User: The target is ribonuclease HII from Thermoprotei.

Target sequence: MIGRKHLSLILGIDEAGKGPVIGNMFVAGVVIDKADIVKLKHLGVRDSKLLSQYMREAYYSVIKKVAKKIYVKEVGVEEIDRRNINKILADKYVEIVKEALRDFENIEEIVIDLPSMSPEKLKSRIRLLNFCGKIVTEHFADKKYVVVSAASIVAKVYREKHIEALRRIYGDFGSGYPSDEKTISWIKEFYLKNGFLPNIVRKSWKTIKNIAPKEYVKKK

Starting minibinder: GLSPGELSPEVRELMKEFLRVLAMLIAALAREIRRTRGDGKKNREYRRKYRYVLRLYRMFKKMWFG

The two are predicted to dock like this:
């Protein structure tokens, strides 16, 4: 007992897999003692987009040792095709905050990487959970806040494991992003050969409207 | 207190953990190289990944531990 009886905790939240046309989306939250943030800074935790998957796996192991708790929510293709993705994300963000506030009485700050959604509406939902601390909702928060960088790494590691598992079943469809020609070619070839698209493809994506119009699903 | 840049024992252990994971990935890739001797395309891909992760390992080891 080194004289600290009250921990000052920070929760960071980010997602992975919002943009891909293949696979699930993951939302991660990481609760860290503010005093331990410097440890992650010393190891060079940074913008997760610039890290290779191998570096993210190594940082993930470090984050697991430093974090007080890690939360992960997985969102399947079927739900993604039925609902507005920003509303799904907002719901998952609030779910993680609710769980973290239940698990820890001393969270003083919540930092969320904000996709395209109203920051005020999300903040209001969090205030309704009786959280009175600091709420930061910013675009590109993973570049600015180490705790969000950590959450981003966690979400990306879960997504990479999910995508790799799908590749074992379906073969090398590339990154799963619509900007990846390997991914687009794979979807076209699958549809041409089989006359349908597999359940791992997000049929509500604009990409599918052109490739496989009979499979395209318009969101409600 | 500690001077700027001085590594605590706990930070050094976290750095070792990072390197341990890279070493495990290197070992796994080495096994895949052996397993894919009969598949030239997969074997070349695993050899490329192996060399990359080994370079990362050496870079971080030198950076953190000299």
């Amino acid at each position: 007992m080194i004289g600290r009886k009250h921990l000052s905790l920070i929760l960071g939240i980010d997602e992975a897999g919002k943009g891909p046309v293949i696979g699930n989306m993951f939302v991660a939250g990481v609760v860290i003692d503010k005093a331990d943030i410097v440890k992650l800074k010393h190891l060079g935790v940074r913008d997760s987009k610039l890290l290779s998957q191998y570096m993210r796996e190594a940082y993930y192991s470090v984050i697991k040792k430093v974090a007080k708790k890690i939360y992960v929510k997985e969102v399947g293709v079927e739900e993604i095709d039925r609902r507005n993705i920003n509303k799904i994300l907002a719901d998952k963000y609030v779910e993680i905050v609710k769980e973290a506030l239940r698990d820890f009485e001393n969270i003083e700050e919540i930092v969320i990487d904000l996709p395209s959604m109203s920051p005020e509406k999300l903040k209001s939902r969090i205030r309704l959970l009786n959280f009175c601390g600091k709420i930061v909702t910013e675009h590109f928060a993973d570049k600015k806040y180490v705790v969000v960088s950590a959450a981003s790494i966690v979400a990306k590691v879960y997504r990479e494991k999910h995508i790799e598992a799908l590749r074992r079943i379906y073969g090398d469809f590339g990154s799963g992003y619509p900007s990846d020609e390997k991914t687009i070619s794979w979807i076209k070839e699958f549809y041409l050969k089989n006359g349908f698209l597999p359940n791992i493809v997000r049929k509500s994506w604009k990409t599918i409207k052109n490739i496989a119009p009979k499979e395209y699903v318009k969101k409600k | 207190g500690l001077s700027p840049g001085e590594l605590s024992p706990e930070v050094r252990e976290l750095m070792k953990e990072f390197l341990r994971v890279l070493a495990m990935l290197i070992a796994a890739l080495a096994r895949e190289i052996r397993r894919t001797r009969g598949d030239g395309k997969k074997n070349r891909e695993y050899r490329r990944k192996y060399r990359y992760v080994l370079r990362l390992y050496r870079m971080f080891k030198k950076m953190w531990f000299g």

Reply: All the structures and binding effects discussed here are computed predictions rather than measurements.

User: What do E10K and L25M do together in the binder's first helix?

Reply: They are predicted to weaken binding greatly. Binder Glu10 originally grazes target Lys39, and Leu25 rests against target Tyr54. A lysine at position 10 could be repelled by Lys39, but the mutant has no reliable pose, and the two effects cannot be separated.

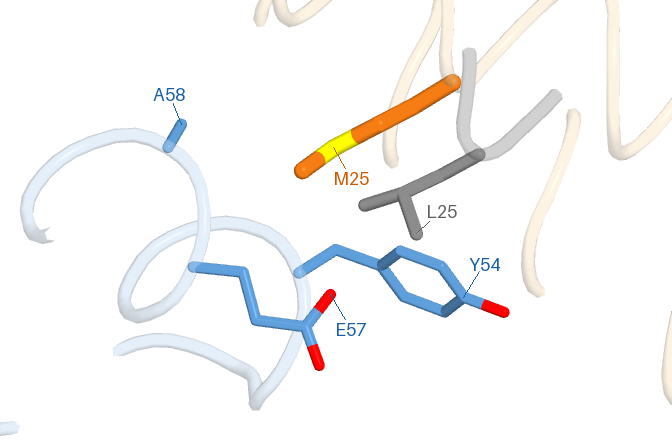
L25M is shown with target Tyr54, Glu57 and Ala58, with the old side chain gray, the new one orange and target residues blue. Only one of the repeated predictions is pictured each time, with dashes for its possible hydrogen bonds; the text goes by what most predictions agree on, which may be fewer bonds.

User: How about E17K with W64F?

Reply: This mutant scores far below the starting design. Binder Glu17 hydrogen-bonds to target Ser61 and lies against Lys65, while Trp64, in the second helix, covers target Leu43. Placing a positive charge beside Lys65 or shrinking the aromatic ring could each be costly, though the new contacts are too uncertain to tell.

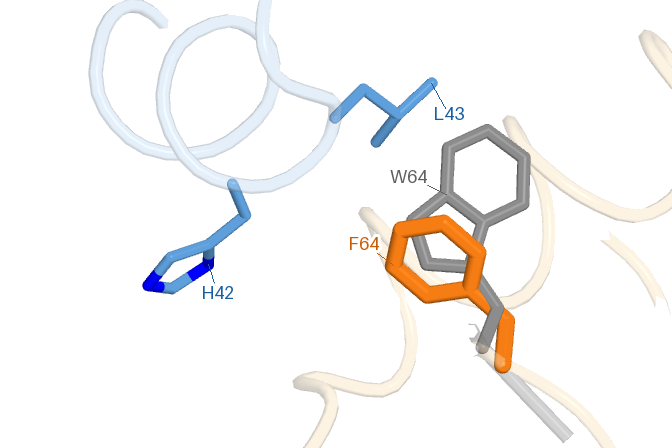
W64F is overlaid on the earlier pose, beside target His42 and Leu43.

User: And F18W combined with L25M?

Reply: Predicted binding is much weaker. Binder Phe18 sits against target Ala58 and Tyr59, where tryptophan may be too bulky. The methionine facing target Tyr54 could also contribute, and no dependable pose emerges to settle it.

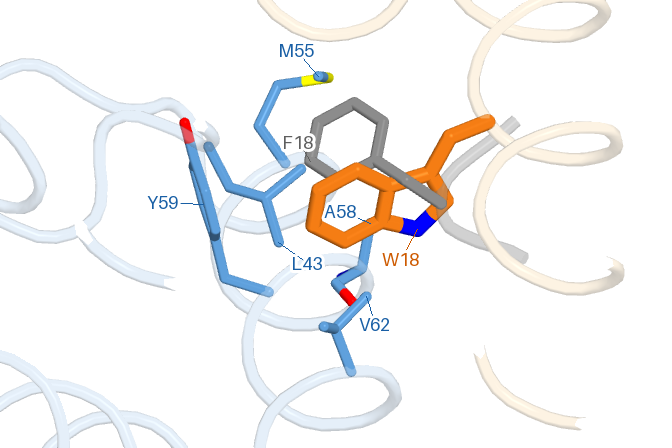
F18W appears with target Leu43, Met55, Ala58, Tyr59 and Val62.

User: What happens with L22K alone?

Reply: It is predicted to weaken binding sharply. Binder Leu22, in the first helix, meets the small, nonpolar side chain of target Ala58. The mutant's placement is uncertain, but a charged group would probably be hard to accommodate against this surface.

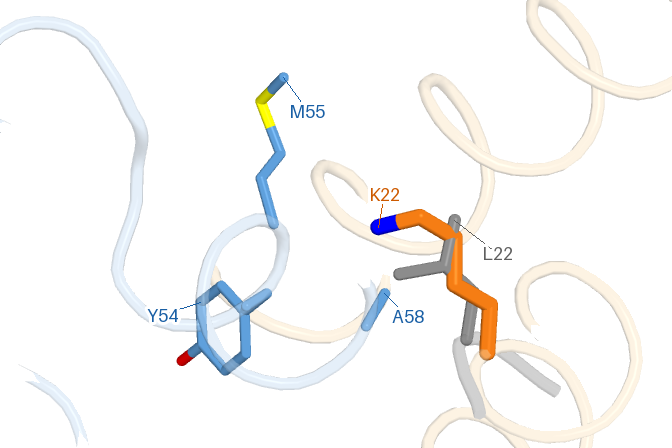
L22K is superimposed on the earlier pose, near target Tyr54, Met55 and Ala58.

User: What about G5S and L7F, in the binder's opening loop?

Reply: The pair scores above the starting design and becomes the current lead. Neither original residue touches the target consistently, and neither does the new Ser5, but Phe7 settles against target His42. That contact between rings may help, although serine could also matter by making the loop less flexible.

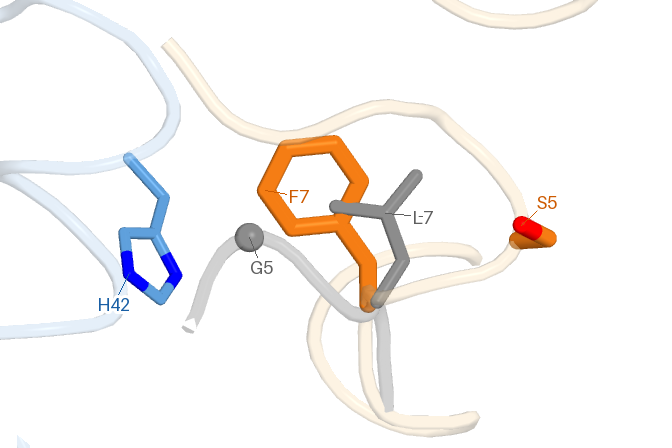
L7F and G5S are drawn with target His42.

User: What comes of adding E17R and L22R to that design?

Reply: Predicted binding falls far below the current lead's. Arginine replaces both the binder glutamate that bonds to target Ser61 and the leucine against target Ala58. No trustworthy pose results, but the outcome echoes the mutants with lysine at these positions, suggesting that positive charge is unwelcome at one or both.

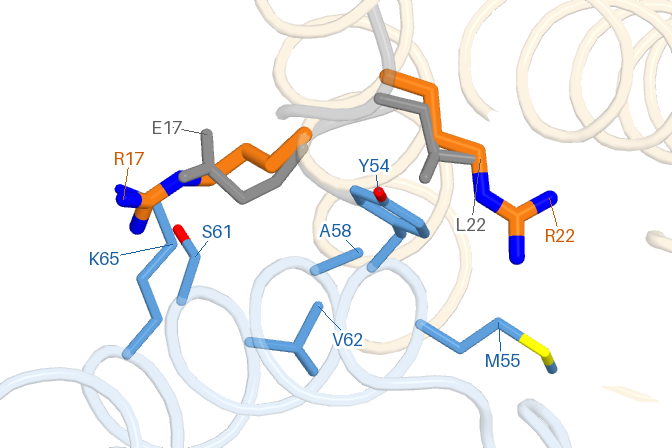
E17R and L22R are overlaid on the earlier pose, with target Tyr54, Met55, Ala58, Ser61, Val62 and Lys65.

User: And L14F with F18I?

Reply: Together they are predicted to weaken binding severely. Binder Leu14 nestles among target Lys39, Leu43, Val62, Lys65 and Val66, and Phe18, a helical turn away, touches target Ala58, Tyr59 and Val62. The mutant cannot be placed with confidence. Both positions stay hydrophobic, so shape is the likely issue.

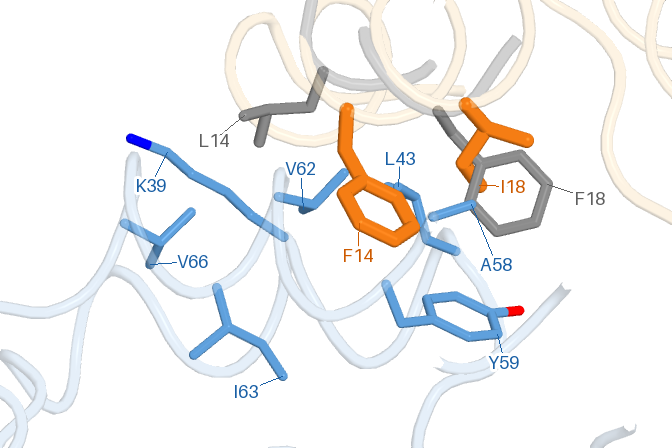
L14F and F18I are set on the earlier pose, among target Lys39, Leu43, Ala58, Tyr59, Val62 and Val66.

User: What does L2M do, near the start of the binder?

Reply: It leaves predicted binding about the same, so the current lead stays. Binder Leu2 only brushes target His42, and methionine makes no lasting contact. This end of the loop seems to contribute little.

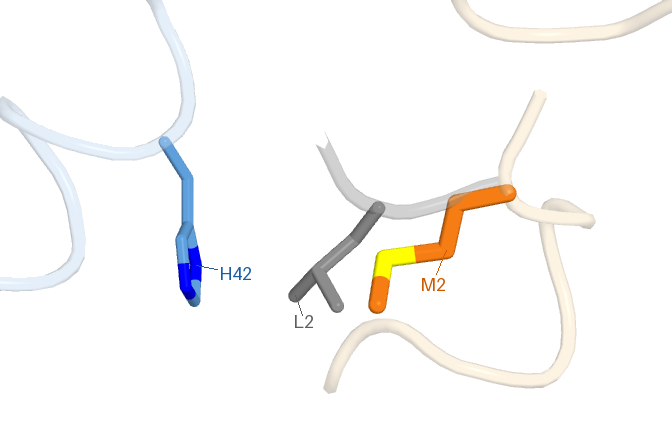
L2M is shown with target His42.

User: How does F18M fare?

Reply: It scores far below the current lead. Like the phenylalanine, binder Met18 touches target Ala58, Tyr59 and Val62. Elsewhere, binder Leu22 gains a contact with target Met55, while binder Trp64 loses target Leu43. These shifts hardly explain so large a drop, but a flat, rigid ring may fill the site better than a flexible chain.

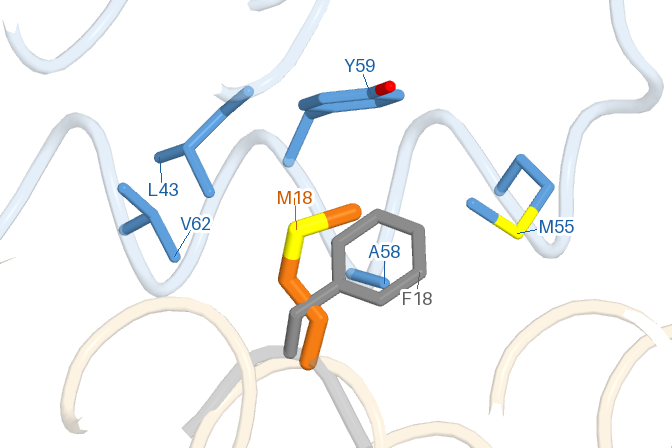
F18M appears among target Leu43, Met55, Ala58, Tyr59 and Val62.

User: What about L2I with F60L?

Reply: Predicted binding is far weaker. Binder Leu2 is marginal at target His42, whereas Phe60, in the second helix, presses against target Met55. Since position 2 tolerates methionine, losing the ring at 60 is the likelier cause, but it is not tested alone and the mutant's pose is unreliable.

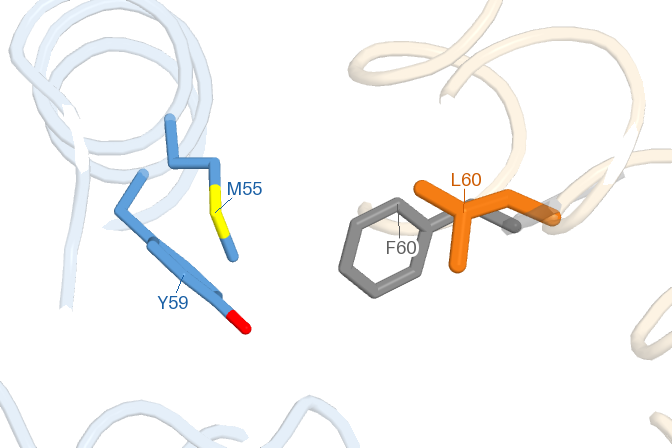
F60L is superimposed on the earlier pose, beside target Met55 and Tyr59.

User: And L14M by itself?

Reply: That mutation is predicted to weaken binding drastically, leaving no credible pose. Methionine is hydrophobic and similar in size to leucine, but unbranched. The target pocket between Leu43, Val62 and Val66, edged by Lys39 and Lys65, apparently prefers leucine's compact, forked shape.

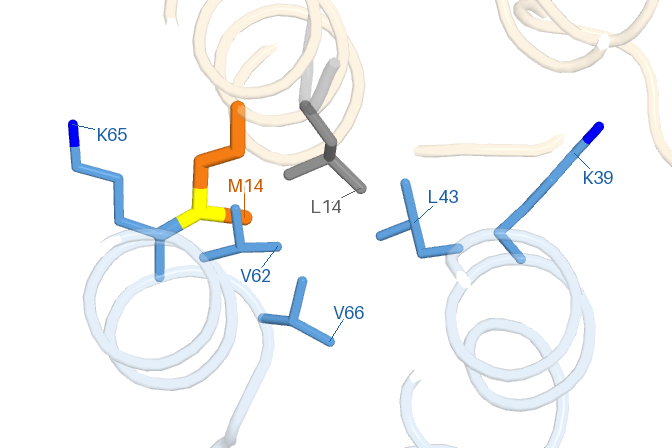
L14M is drawn with target Lys39, Leu43, Val62, Lys65 and Val66.

User: What happens with F7A and M15K?

Reply: They are predicted to strengthen binding, and this mutant becomes the current lead. Binder position 7 loses its contact with target His42, so that ring is evidently dispensable here. In the first helix, Lys15 touches target Leu43 just as methionine does, perhaps using its hydrocarbon stem while its charge stays in water. The contacts don't explain the gain, and neither mutation can take sole credit.

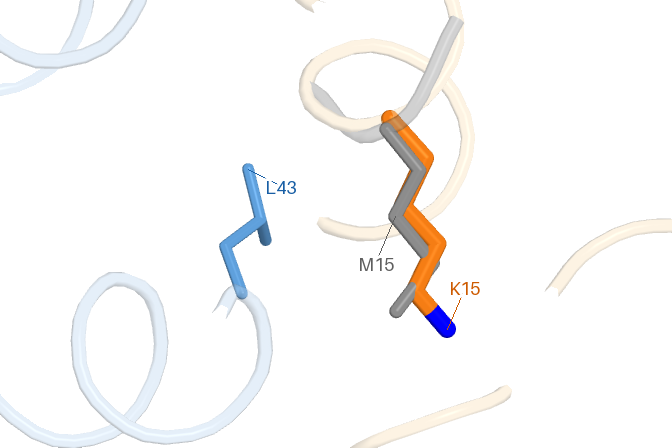
M15K is shown beside target Leu43.

User: How about L14Y and F18H?

Reply: The mutant scores far below the current lead and has no convincing pose. Tyrosine brings bulk and a hydroxyl to the leucine's pocket around target Leu43 and Val62, while histidine puts a smaller, polar ring against target Ala58 and Tyr59. Either could disrupt this largely nonpolar patch.

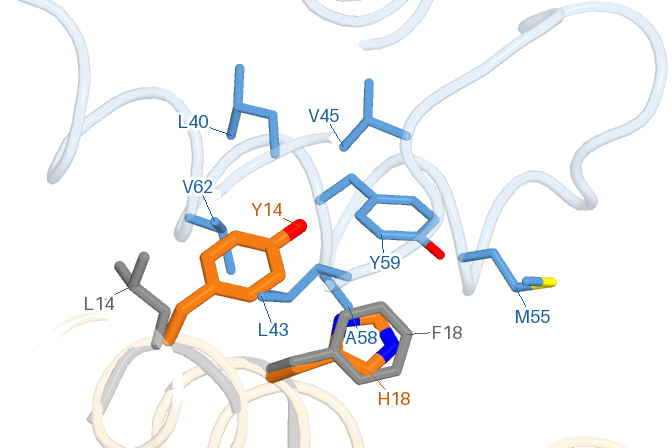
L14Y and F18H are overlaid on the earlier pose, with target Leu43, Met55, Ala58, Tyr59 and Val62 among the residues drawn.

User: What does L25Q do?

Reply: Predicted binding is stronger, making this the current lead. Binder Leu25 simply leans on target Tyr54. Glutamine keeps that contact and adds hydrogen bonds to the Tyr54 backbone and to target Glu57. Binder Tyr52 also gains a hydrogen bond to target Ser52, while binder Val21 loses touch with Glu57. The amide probably helps by pairing with polar groups that leucine cannot satisfy.

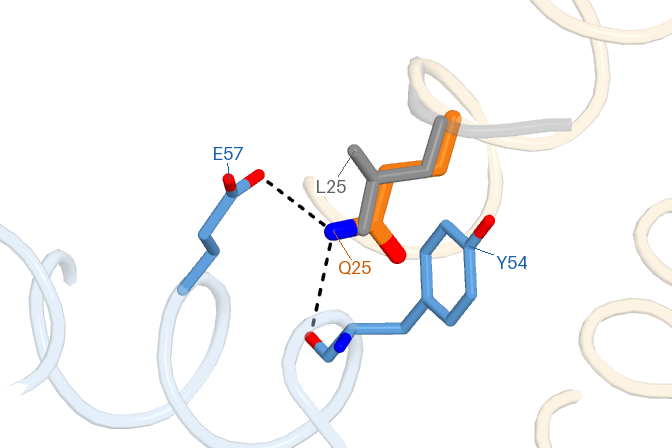
L25Q appears with target Tyr54 and Glu57.

User: And Y52F with K61Y, in the binder's second helix?

Reply: Predicted binding is essentially unchanged, and neither mutation is kept. Binder Phe52 still lies against target Ser52 and Tyr54 but lacks tyrosine's hydrogen bond to Ser52, suggesting that bond matters little. Binder position 61 makes no consistent contact with either side chain. Meanwhile, binder Leu22 gains a contact with target Tyr54 and binder Lys49 loses one.

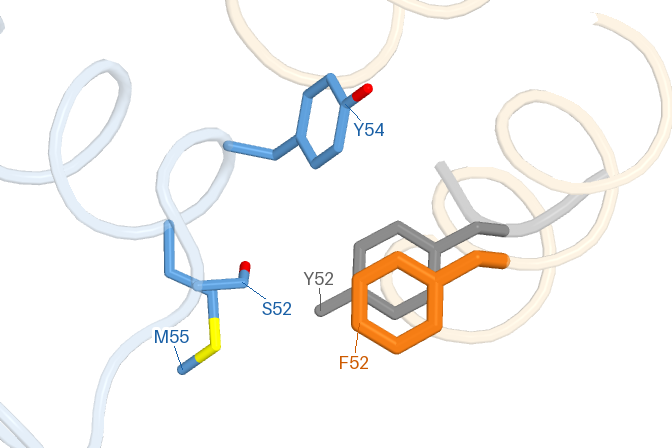
Y52F is drawn with target Ser52, Tyr54 and Met55.

User: What about K49P and V53F in that same helix?

Reply: They are predicted to weaken binding substantially. Both binder positions touch target Tyr54 before and after. However, the hydrogen bonds from binder Gln25 to target Glu57 and from binder Tyr52 to target Ser52 disappear, and binder Val21 returns to Glu57. Proline may distort the helix, or phenylalanine may crowd Tyr54.

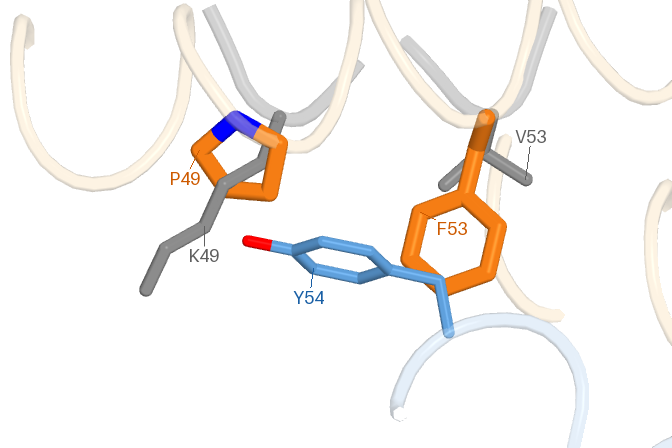
V53F and K49P are shown with target Tyr54.

User: How do E17M and Q25L fare?

Reply: This mutant scores below the current lead. Binder Met17 still touches target Ser61 and Lys65 but loses the hydrogen bond to Ser61. Leu25 keeps its contact with target Tyr54 while giving up both of glutamine's hydrogen bonds, and binder Val21 again meets target Glu57. Undoing L25Q plausibly accounts for some or all of the loss, so methionine's share is unclear.

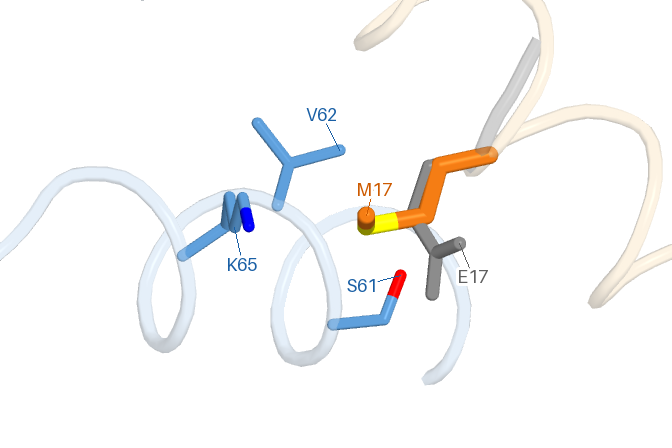
E17M appears with target Ser61, Val62 and Lys65.

User: And E17R with V21K?

Reply: Predicted binding is weaker than the current lead's. Binder Arg17 loses glutamate's hydrogen bond and contact with target Ser61, keeping only Lys65, a like charge. Binder Lys21 reaches beyond valine's partner, target Ala58, to Glu57 and Ser61, but forms no salt bridge. Its wider reach may not offset the change at 17, or may itself be unfavorable.

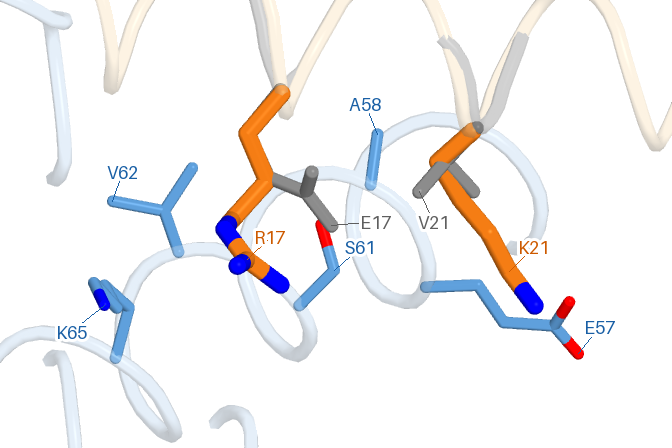
E17R and V21K are drawn with target Glu57, Ala58, Ser61, Val62 and Lys65.

User: Which design comes out best overall?

Reply: The one carrying G5S, L7A, M15K and L25Q, which scores far above the starting design and has a confidently predicted interface. In this model, binder Ser5 and the backbone of Glu6 hydrogen-bond to target His42, and binder Glu10 forms a salt bridge with target Lys39.

Final sequence: GLSPSEASPEVRELKKEFLRVLAMQIAALAREIRRTRGDGKKNREYRRKYRYVLRLYRMFKKMWFG

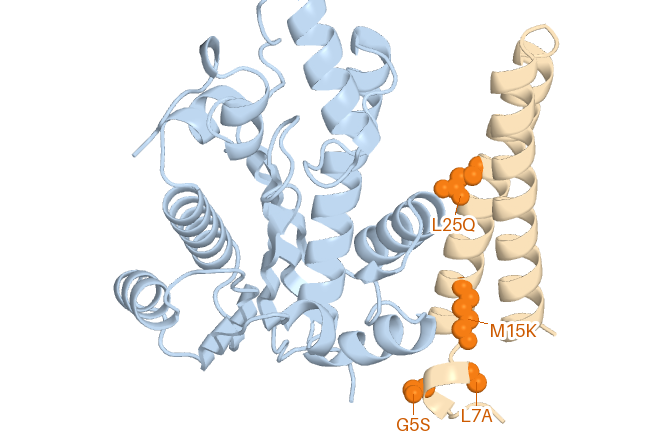
The whole final complex shows the target in pale blue, the binder in pale orange and side chains that differ from the start as orange spheres.

User: So what does this target want from a binder?

Reply: The predictions favor a closely fitted hydrophobic core on the binder's first helix: Leu14 among target Leu43, Val62 and Val66, Phe18 against target Ala58 and Tyr59, and Leu22 on Ala58. Even methionine at 14 or 18 is costly, as is lysine at 22.

Around that core they favor polar partners, most clearly binder Gln25 for target Glu57 and the Tyr54 backbone. Binder Glu17 near target Ser61 and Lys65, and Glu10 near target Lys39, also look worth keeping, as do Phe60 on target Met55 and Trp64 on target Leu43, though these are only changed in pairs. Binder positions 2, 7, 15, 52 and 61 appear more forgiving.

The predictions argue against reshaping the core, placing positive charges beside the target's lysines, and combining proline with added bulk where the second helix meets target Tyr54.